Q: The target is an HNH nuclease domain-containing protein from Cupriavidus taiwanensis.

Target sequence: MSSQKFSAAQREAIYKAHNGKCVYTRQLLDLASFHIDHVVPEELADDQTALEEVKRKLNLDEKFDLFGYANLLLATPGANMQKGSRVFNPDDCRFYLGIAEAKKPDVLGHLRVIAS

Starting nanobody, numbered sequentially: EVQLQASGGGLVQPGGSLRLSCAASGINFFKFHMSWYRQAPGKQREVVATILRDHITAYQDSVEGRFTISRDMAKNTVYLQMNSLKPEDTAVYFCNAINGRGPPLFYWGQGTQVTVSS

Backbone model:
């Protein structure tokens, strides 16, 4: 469950960048009800020791932004709830973070067009 | 009052084609995203194709390359061109309009039945 708030423009930009597909199931997502999933769980914002340990294990830059587009993926509500606040093993985390990082320029590009 | 009416279904052989239409009244199409859903017997309803208000499209993997969603702004109508139909495409097809926030605004009446059978 994410406490990060997303504007309508942000939700649309992320949807477009990821081709409307759930990263876990590949299902085309209902525009009205899709979730935005944090690969490294958002809950770690409240536990700096745990967050630093995850960053160390994943060899993430000190500038890694837990709330940035490089940590965000699309998911069905069911797949997102199944994952919950779990941290994937390091290889899976790197895989999913790689997907999100690759899409970040597209998210920013769509956001600029939508916002103009 | 907004109304959406899906039509154009029928019985077709595998490999055949159908074009579904969703005529809309009471809405301004450029403000809405439009989607086609389908529901097969005993299955959950699924989104098969979406066209955003800026004309960007997205497709379910199982239909991509075979189905094409489009719209005619002058006729206030959304289409689903379905080619290379397979028995697994058999379902009732529905359309809806979404204004970019929250749940779908509209489902109208009965969908249109598509049956793919030899």
């Amino acid at each position: 469950m994410s406490s990060q708030k997303f504007s309508a423009a942000q939700r649309e930009a992320i949807y477009k960048a990821h081709n409307g597909k759930c990263v876990y199931t590949r299902q085309l997502l209902d525009l009205a009800s899709f979730h935005i999933d944090h690969v490294v769980p958002e809950e770690l914002a409240d536990d700096q020791t745990a967050l630093e340990e995850v960053k160390r294990k994943l060899n993430l830059d000190e500038k890694f932004d837990l709330f940035g587009y490089a940590n965000l993926l699309l998911a069905t509500p069911g797949a997102n709830m199944q994952k919950g606040s779990r941290v994937f093993n390091p290889d899976d985390c790197r895989f999913y973070l790689g997907i999100a990082e690759a899409k970040k320029p597209d998210v920013l590009g769509h956001l600029r067009v939508i916002a103009s | 009052e907004v109304q959406l009416q899906a039509s154009g279904g029928g019985l077709v052989q595998p490999g055949g084609s159908l074009r579904l239409s969703c005529a809309a009244s009471g809405i301004n199409f450029f403000k809405f995203h439009m989607s086609w859903y389908r529901q097969a017997p005993g299955k959950q309803r699924e989104v098969v194709a979406t066209i955003l208000r800026d004309h960007i499209t997205a497709y379910q993997d199982s239909v991509e390359g075979r189905f094409t969603i489009s719209r005619d702004m002058a006729k206030n109508t959304v289409y689903l061109q379905m080619n290379s139909l397979k028995p697994e495409d058999t379902a009732v097809y529905f359309c809806n309009a979404i204004n970019g926030r929250g749940p779908p605004l509209f489902y109208w009446g009965q969908g249109t039945q598509v049956t793919v059978s030899s």

The structures and effects described here all come from prediction, and no binding has been measured.

The first mutant is Y59→H, in the nanobody's CDR2, where the tyrosine has a backbone hydrogen bond with target K21. What does histidine do?

A: It is computed to be neutral, so the starting design remains the template. H59 keeps the bond to K21, and binder Q60 comes to rest against target Q27. A bond made through the backbone plausibly survives this exchange of one ring for another.

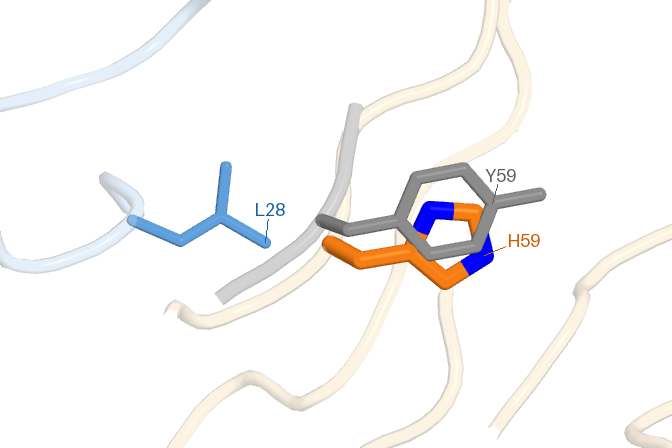
Y59→H near target L28, with the old side chain in gray, the new one in orange and target residues in blue. Here and below, any dashes link polar atoms that lie close in one sampled model; only those that persist from model to model count as bonds in the text.

Q: In CDR1, H33 lies against target L31. How does H33→F fare?

A: This change is expected to reduce affinity sharply, and it is dropped. The mutant has no reliable predicted binding arrangement. Phenylalanine might seem a natural partner for leucine, but the site may need histidine's smaller size or its polar nitrogens.

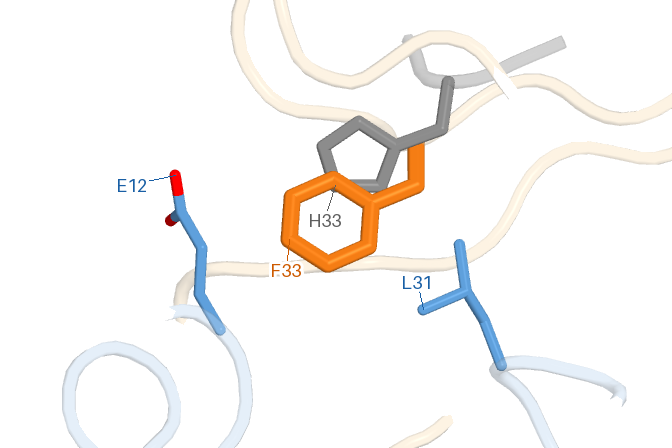
H33→F, shown with target E12 and L31.

Q: R53, in CDR2, forms a salt bridge with target E12. What about R53→F?

A: It is computed to be unfavorable, and arginine stays. F53 only grazes E12. An uncharged ring cannot pair with the glutamate, and it appears to find no packing to make up for that.

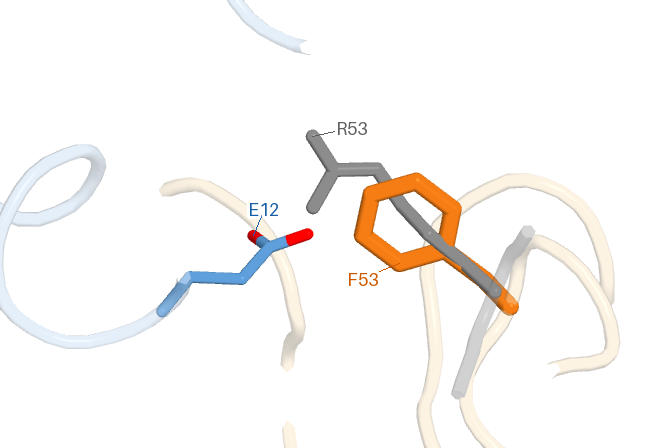
R53→F, shown with target E12.

Q: Back at Y59, with its backbone bond to target K21, what does Y59→M do?

A: Methionine is computed to be strongly unfavorable and is not kept. The model cannot place this mutant on the target with confidence. Since methionine could offer the same backbone bond, the contacts do not explain the loss.

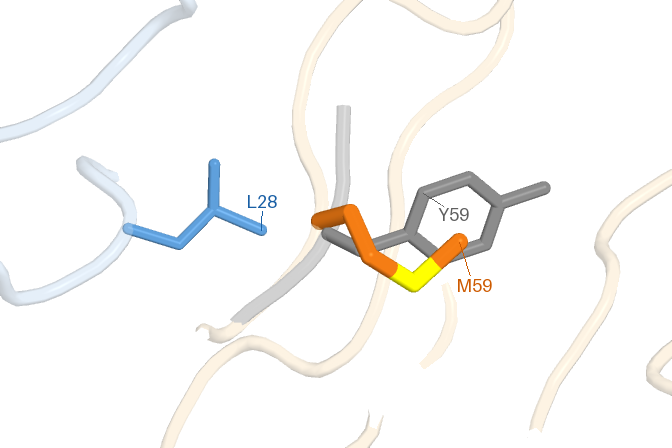
Y59→M near target L28, with the mutant overlaid on the template's pose.

Q: I56, also in CDR2, packs against target K16. What follows from I56→S?

A: Little change in affinity is expected, and the template keeps isoleucine. The short, polar serine hardly reaches K16, which suggests that this hydrophobic contact with the lysine contributes little.

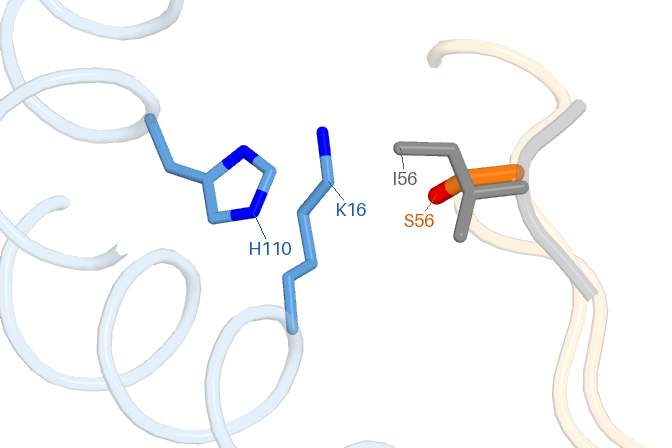
I56→S, shown with target K16 and H110.

Q: D54 in CDR2 forms a salt bridge with target K16, but it also sits near the like charge of target E12. How does D54→N come out?

A: A large reduction in affinity is expected, so aspartate stays. No dependable pose emerges for the mutant. Asparagine has nearly the same shape without the charge, so the attraction to K16 probably matters more than any repulsion from E12.

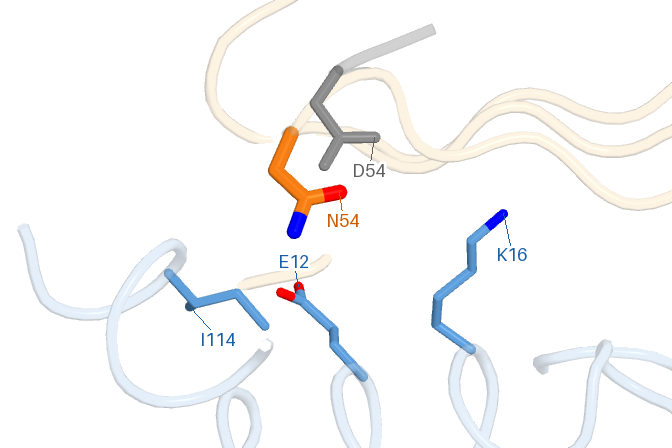
D54→N, shown with target E12, K16 and I114.

Q: F106, in CDR3, has no consistent contact with the target. What is the result of F106→Q?

A: It is computed to be favorable, and this mutant becomes the template. Q106 packs against target A32, while binder L52 gains contact with target Y15. The flexible, polar glutamine may let the nanobody settle a little differently, since one of the new contacts lies in another loop.

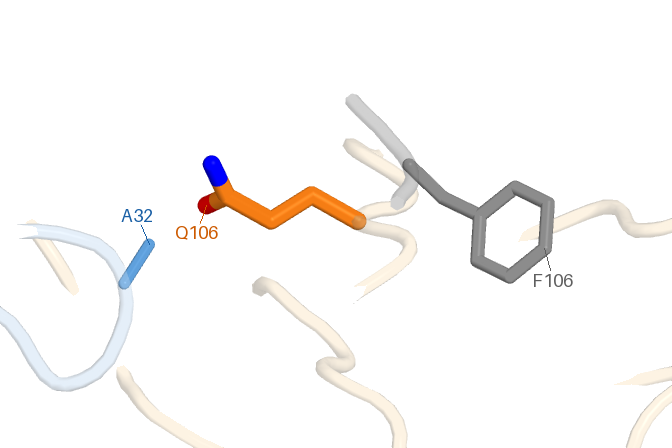
F106→Q beside target A32, with the previous binder overlaid on the new pose.

Q: On that template, D54→Q replaces the aspartate that pairs with target K16 and lies close to target E12. What happens?

A: The change is computed to be highly unfavorable and is discarded. The salt bridge disappears, and Q54 lies against target I114 instead. Binder L52 also loses its contact with K16, while binder H33 meets E12. With both neutral amides faring so poorly, the negative charge looks like the feature that holds CDR2 on K16.

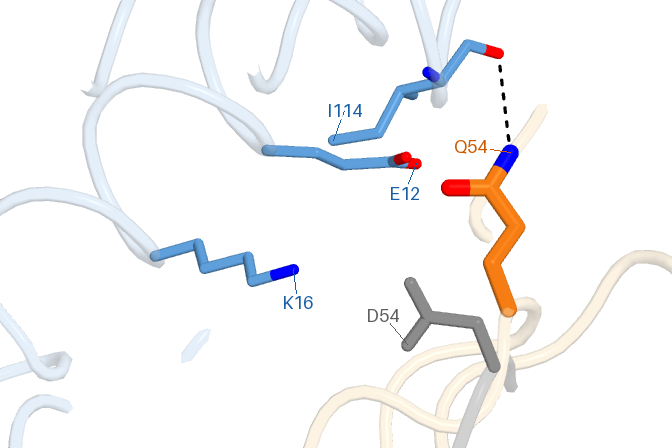
D54→Q, shown with target E12, K16 and I114.

Q: I98 in CDR3 touches target L31 and A32. What does I98→V do?

A: Affinity is expected to stay about the same, and I98 is retained. Valine, one carbon shorter, still packs on L31, but neither it nor binder Q106 keeps contact with A32. Those contacts seem dispensable here, which also cautions against crediting the earlier gain to Q106 touching A32.

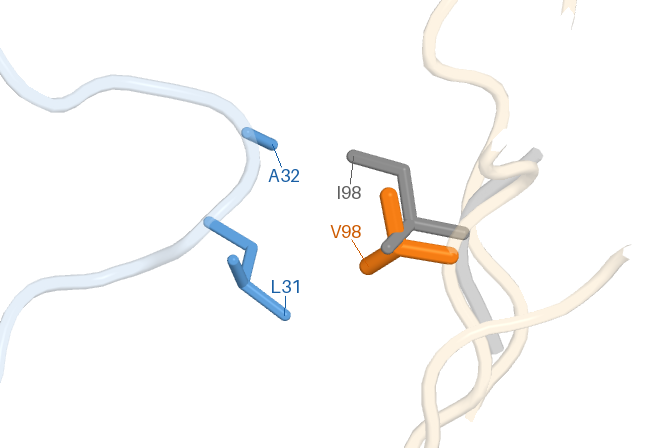
I98→V, shown with target L31 and A32.

Q: R53→P replaces the CDR2 arginine that bridges to target E12. How does that turn out?

A: Proline is expected to reduce affinity greatly, and the template stands. P53 makes no lasting contact with the target. Binder L52 comes away from target Y15 and L31, and binder Q106 from target A32. Binder R101 takes up a salt bridge with E12 and touches target I114, without rescuing the mutant. Like phenylalanine, proline removes the charge at 53, but its rigid backbone may also distort CDR2, which would account for the larger loss.

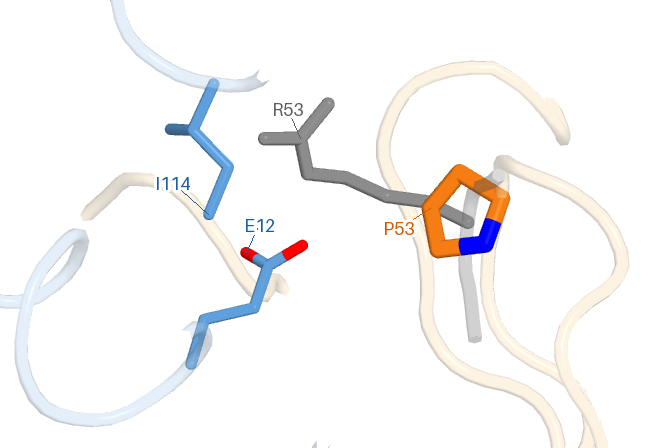
R53→P, shown with target E12 and I114.

Q: In the template, R101 of CDR3 only brushes target I114. What about R101→F?

A: This change is expected to enhance affinity, and it joins F106→Q in the template. F101 packs against target R11, E12, Y15, L31 and F34 and forms a backbone hydrogen bond with R11. Binder P104 takes over from Q106 against target A32. The likely reason for the gain is that the ring fills a hydrophobic site between the helix carrying Y15 and the loop carrying L31 and F34. The carbon stretches of R11 and E12 can line such a site despite their charged tips.

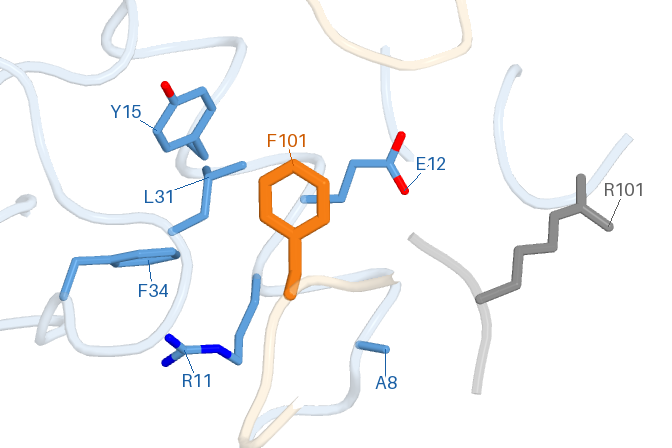
R101→F among target A8, R11, E12, Y15, L31 and F34, with the previous binder overlaid on the new pose.

Q: L52 in CDR2 now rests on target Y15 and K16. How does L52→F compare?

A: It is computed to be very unfavorable, so leucine stays. F52 touches the same two residues. Binder T50 gains contact with target L31, and the salt bridge from binder R53 to target E12, absent in the current template, returns. These contacts do not account for the loss, though the larger ring may fit the space poorly.

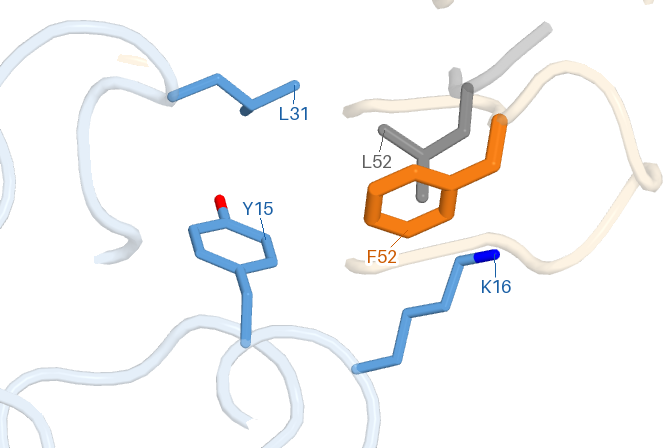
L52→F, shown with target Y15, K16 and L31.

Q: I56 still lies against target K16. What is the effect of I56→V?

A: The computed effect is essentially neutral, and the change is not adopted. Valine makes only marginal contact with K16. This agrees with the serine mutant: shortening the side chain appears to cost little, whether the replacement is polar or hydrophobic.

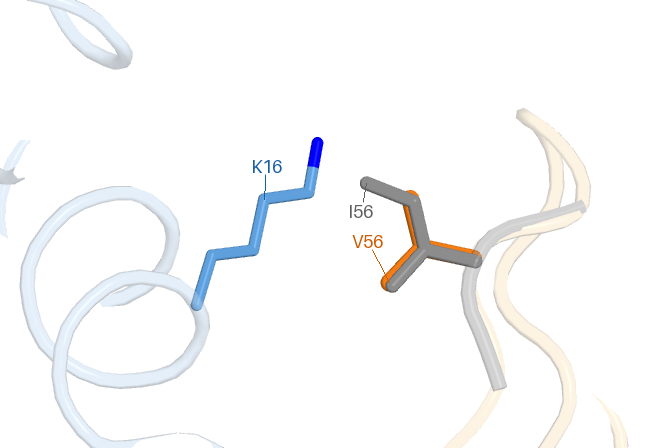
I56→V, shown with target K16.

Q: G100, next to F101 in CDR3, is just within reach of target L31. What does G100→S do?

A: No appreciable shift in affinity is expected, and glycine remains. S100 lightly touches target A8, and binder P104 loses contact with target A32. There seems to be room for a small side chain, though it gains nothing.

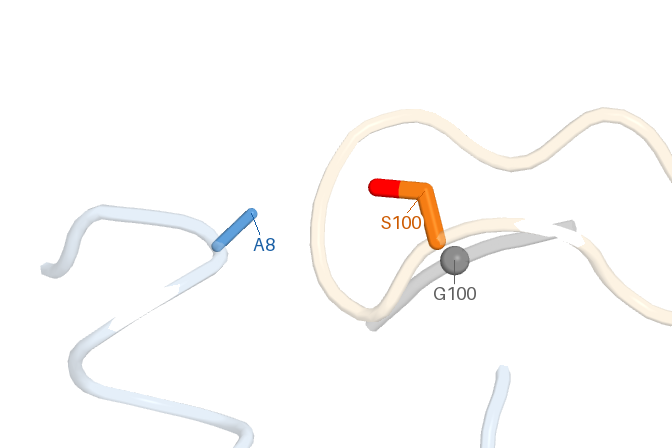
G100→S, shown with target A8.

Q: Y59→R puts a positive charge on the residue with the backbone bond to target K21. What is the outcome?

A: Arginine is computed to be about as favorable as tyrosine, which stays in the template. The bond to K21 persists, so the position evidently does not require an aromatic ring. Tyrosine, histidine and arginine all have flat groups that can donate hydrogen bonds, unlike methionine, but no contact shows that this explains the difference.

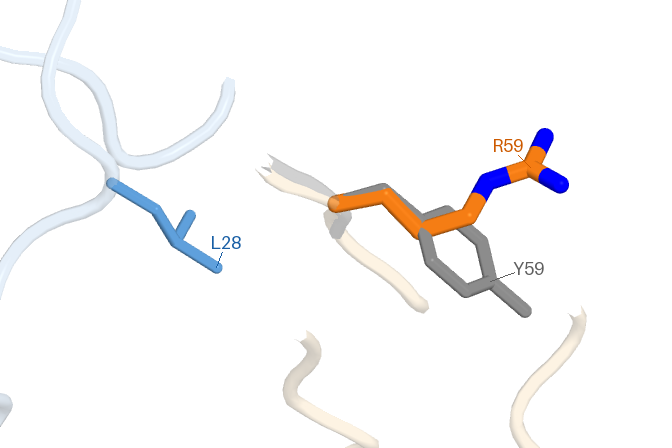
Y59→R near target L28.

Q: And G100→L, at the glycine that skims target L31?

A: Leucine is expected to reduce affinity and is left out. L100 does pack against L31, binder R53 pairs with target E12, and binder Q60 touches target L28. However, F101 loses its hydrogen bond and packing with target R11, along with its contact with target Y15. A bulky neighbor probably pushes F101 partly out of its site, whereas the smaller serine leaves it in place.

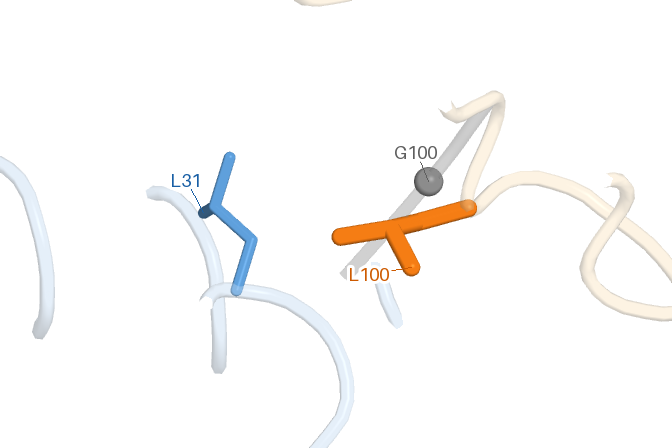
G100→L, shown with target L31.

Q: Which design is best overall?

A: It is the template carrying R101→F/F106→Q. Together these changes are expected to enhance affinity greatly over the starting nanobody, although the predicted interface is only moderately confident.

Final sequence: EVQLQASGGGLVQPGGSLRLSCAASGINFFKFHMSWYRQAPGKQREVVATILRDHITAYQDSVEGRFTISRDMAKNTVYLQMNSLKPEDTAVYFCNAINGFGPPLQYWGQGTQVTVSS

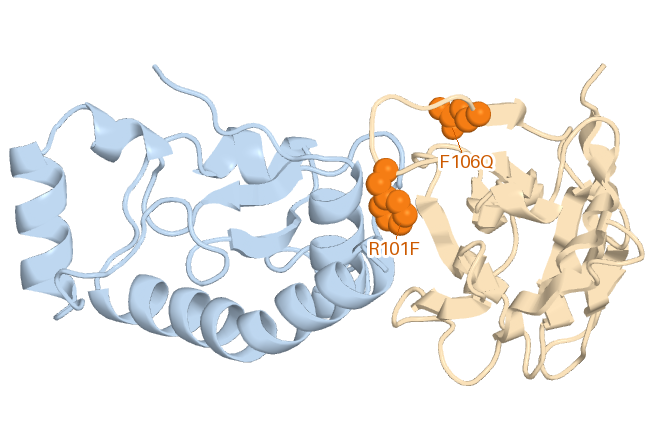
The final complex, with the target in pale blue, the binder in pale orange and the side chains that differ from the start as orange spheres.

Q: What does this target want from a binder?

A: The predictions favor a phenylalanine at binder position 101, seated among target R11, E12, Y15, L31 and F34, with a small residue such as glycine or serine at 100. They also favor a negative charge at 54 to pair with target K16, leucine at 52 against target Y15 and K16, and histidine at 33 against target L31. Glutamine is preferred over phenylalanine at 106. Arginine fares best of the residues tried at 53, although neither its bridge to target E12 nor Q106's contact with target A32 persists in the final model.

The framework also contributes, with Y37 hydrogen bonding to target D30, V47 packing on target L28 and D30, and D61 pairing with target K21 and R26, though no mutant tests these positions. There is latitude for serine or valine at 56, valine at 98, and histidine or arginine at 59.

The predictions argue against neutral amides at 54, phenylalanine at 33, 52 or 53, proline at 53, methionine at 59 and leucine at 100. Added hydrophobic bulk is favored where it appears to have a site to fill, as at 101, and can be costly where it disturbs an existing fit.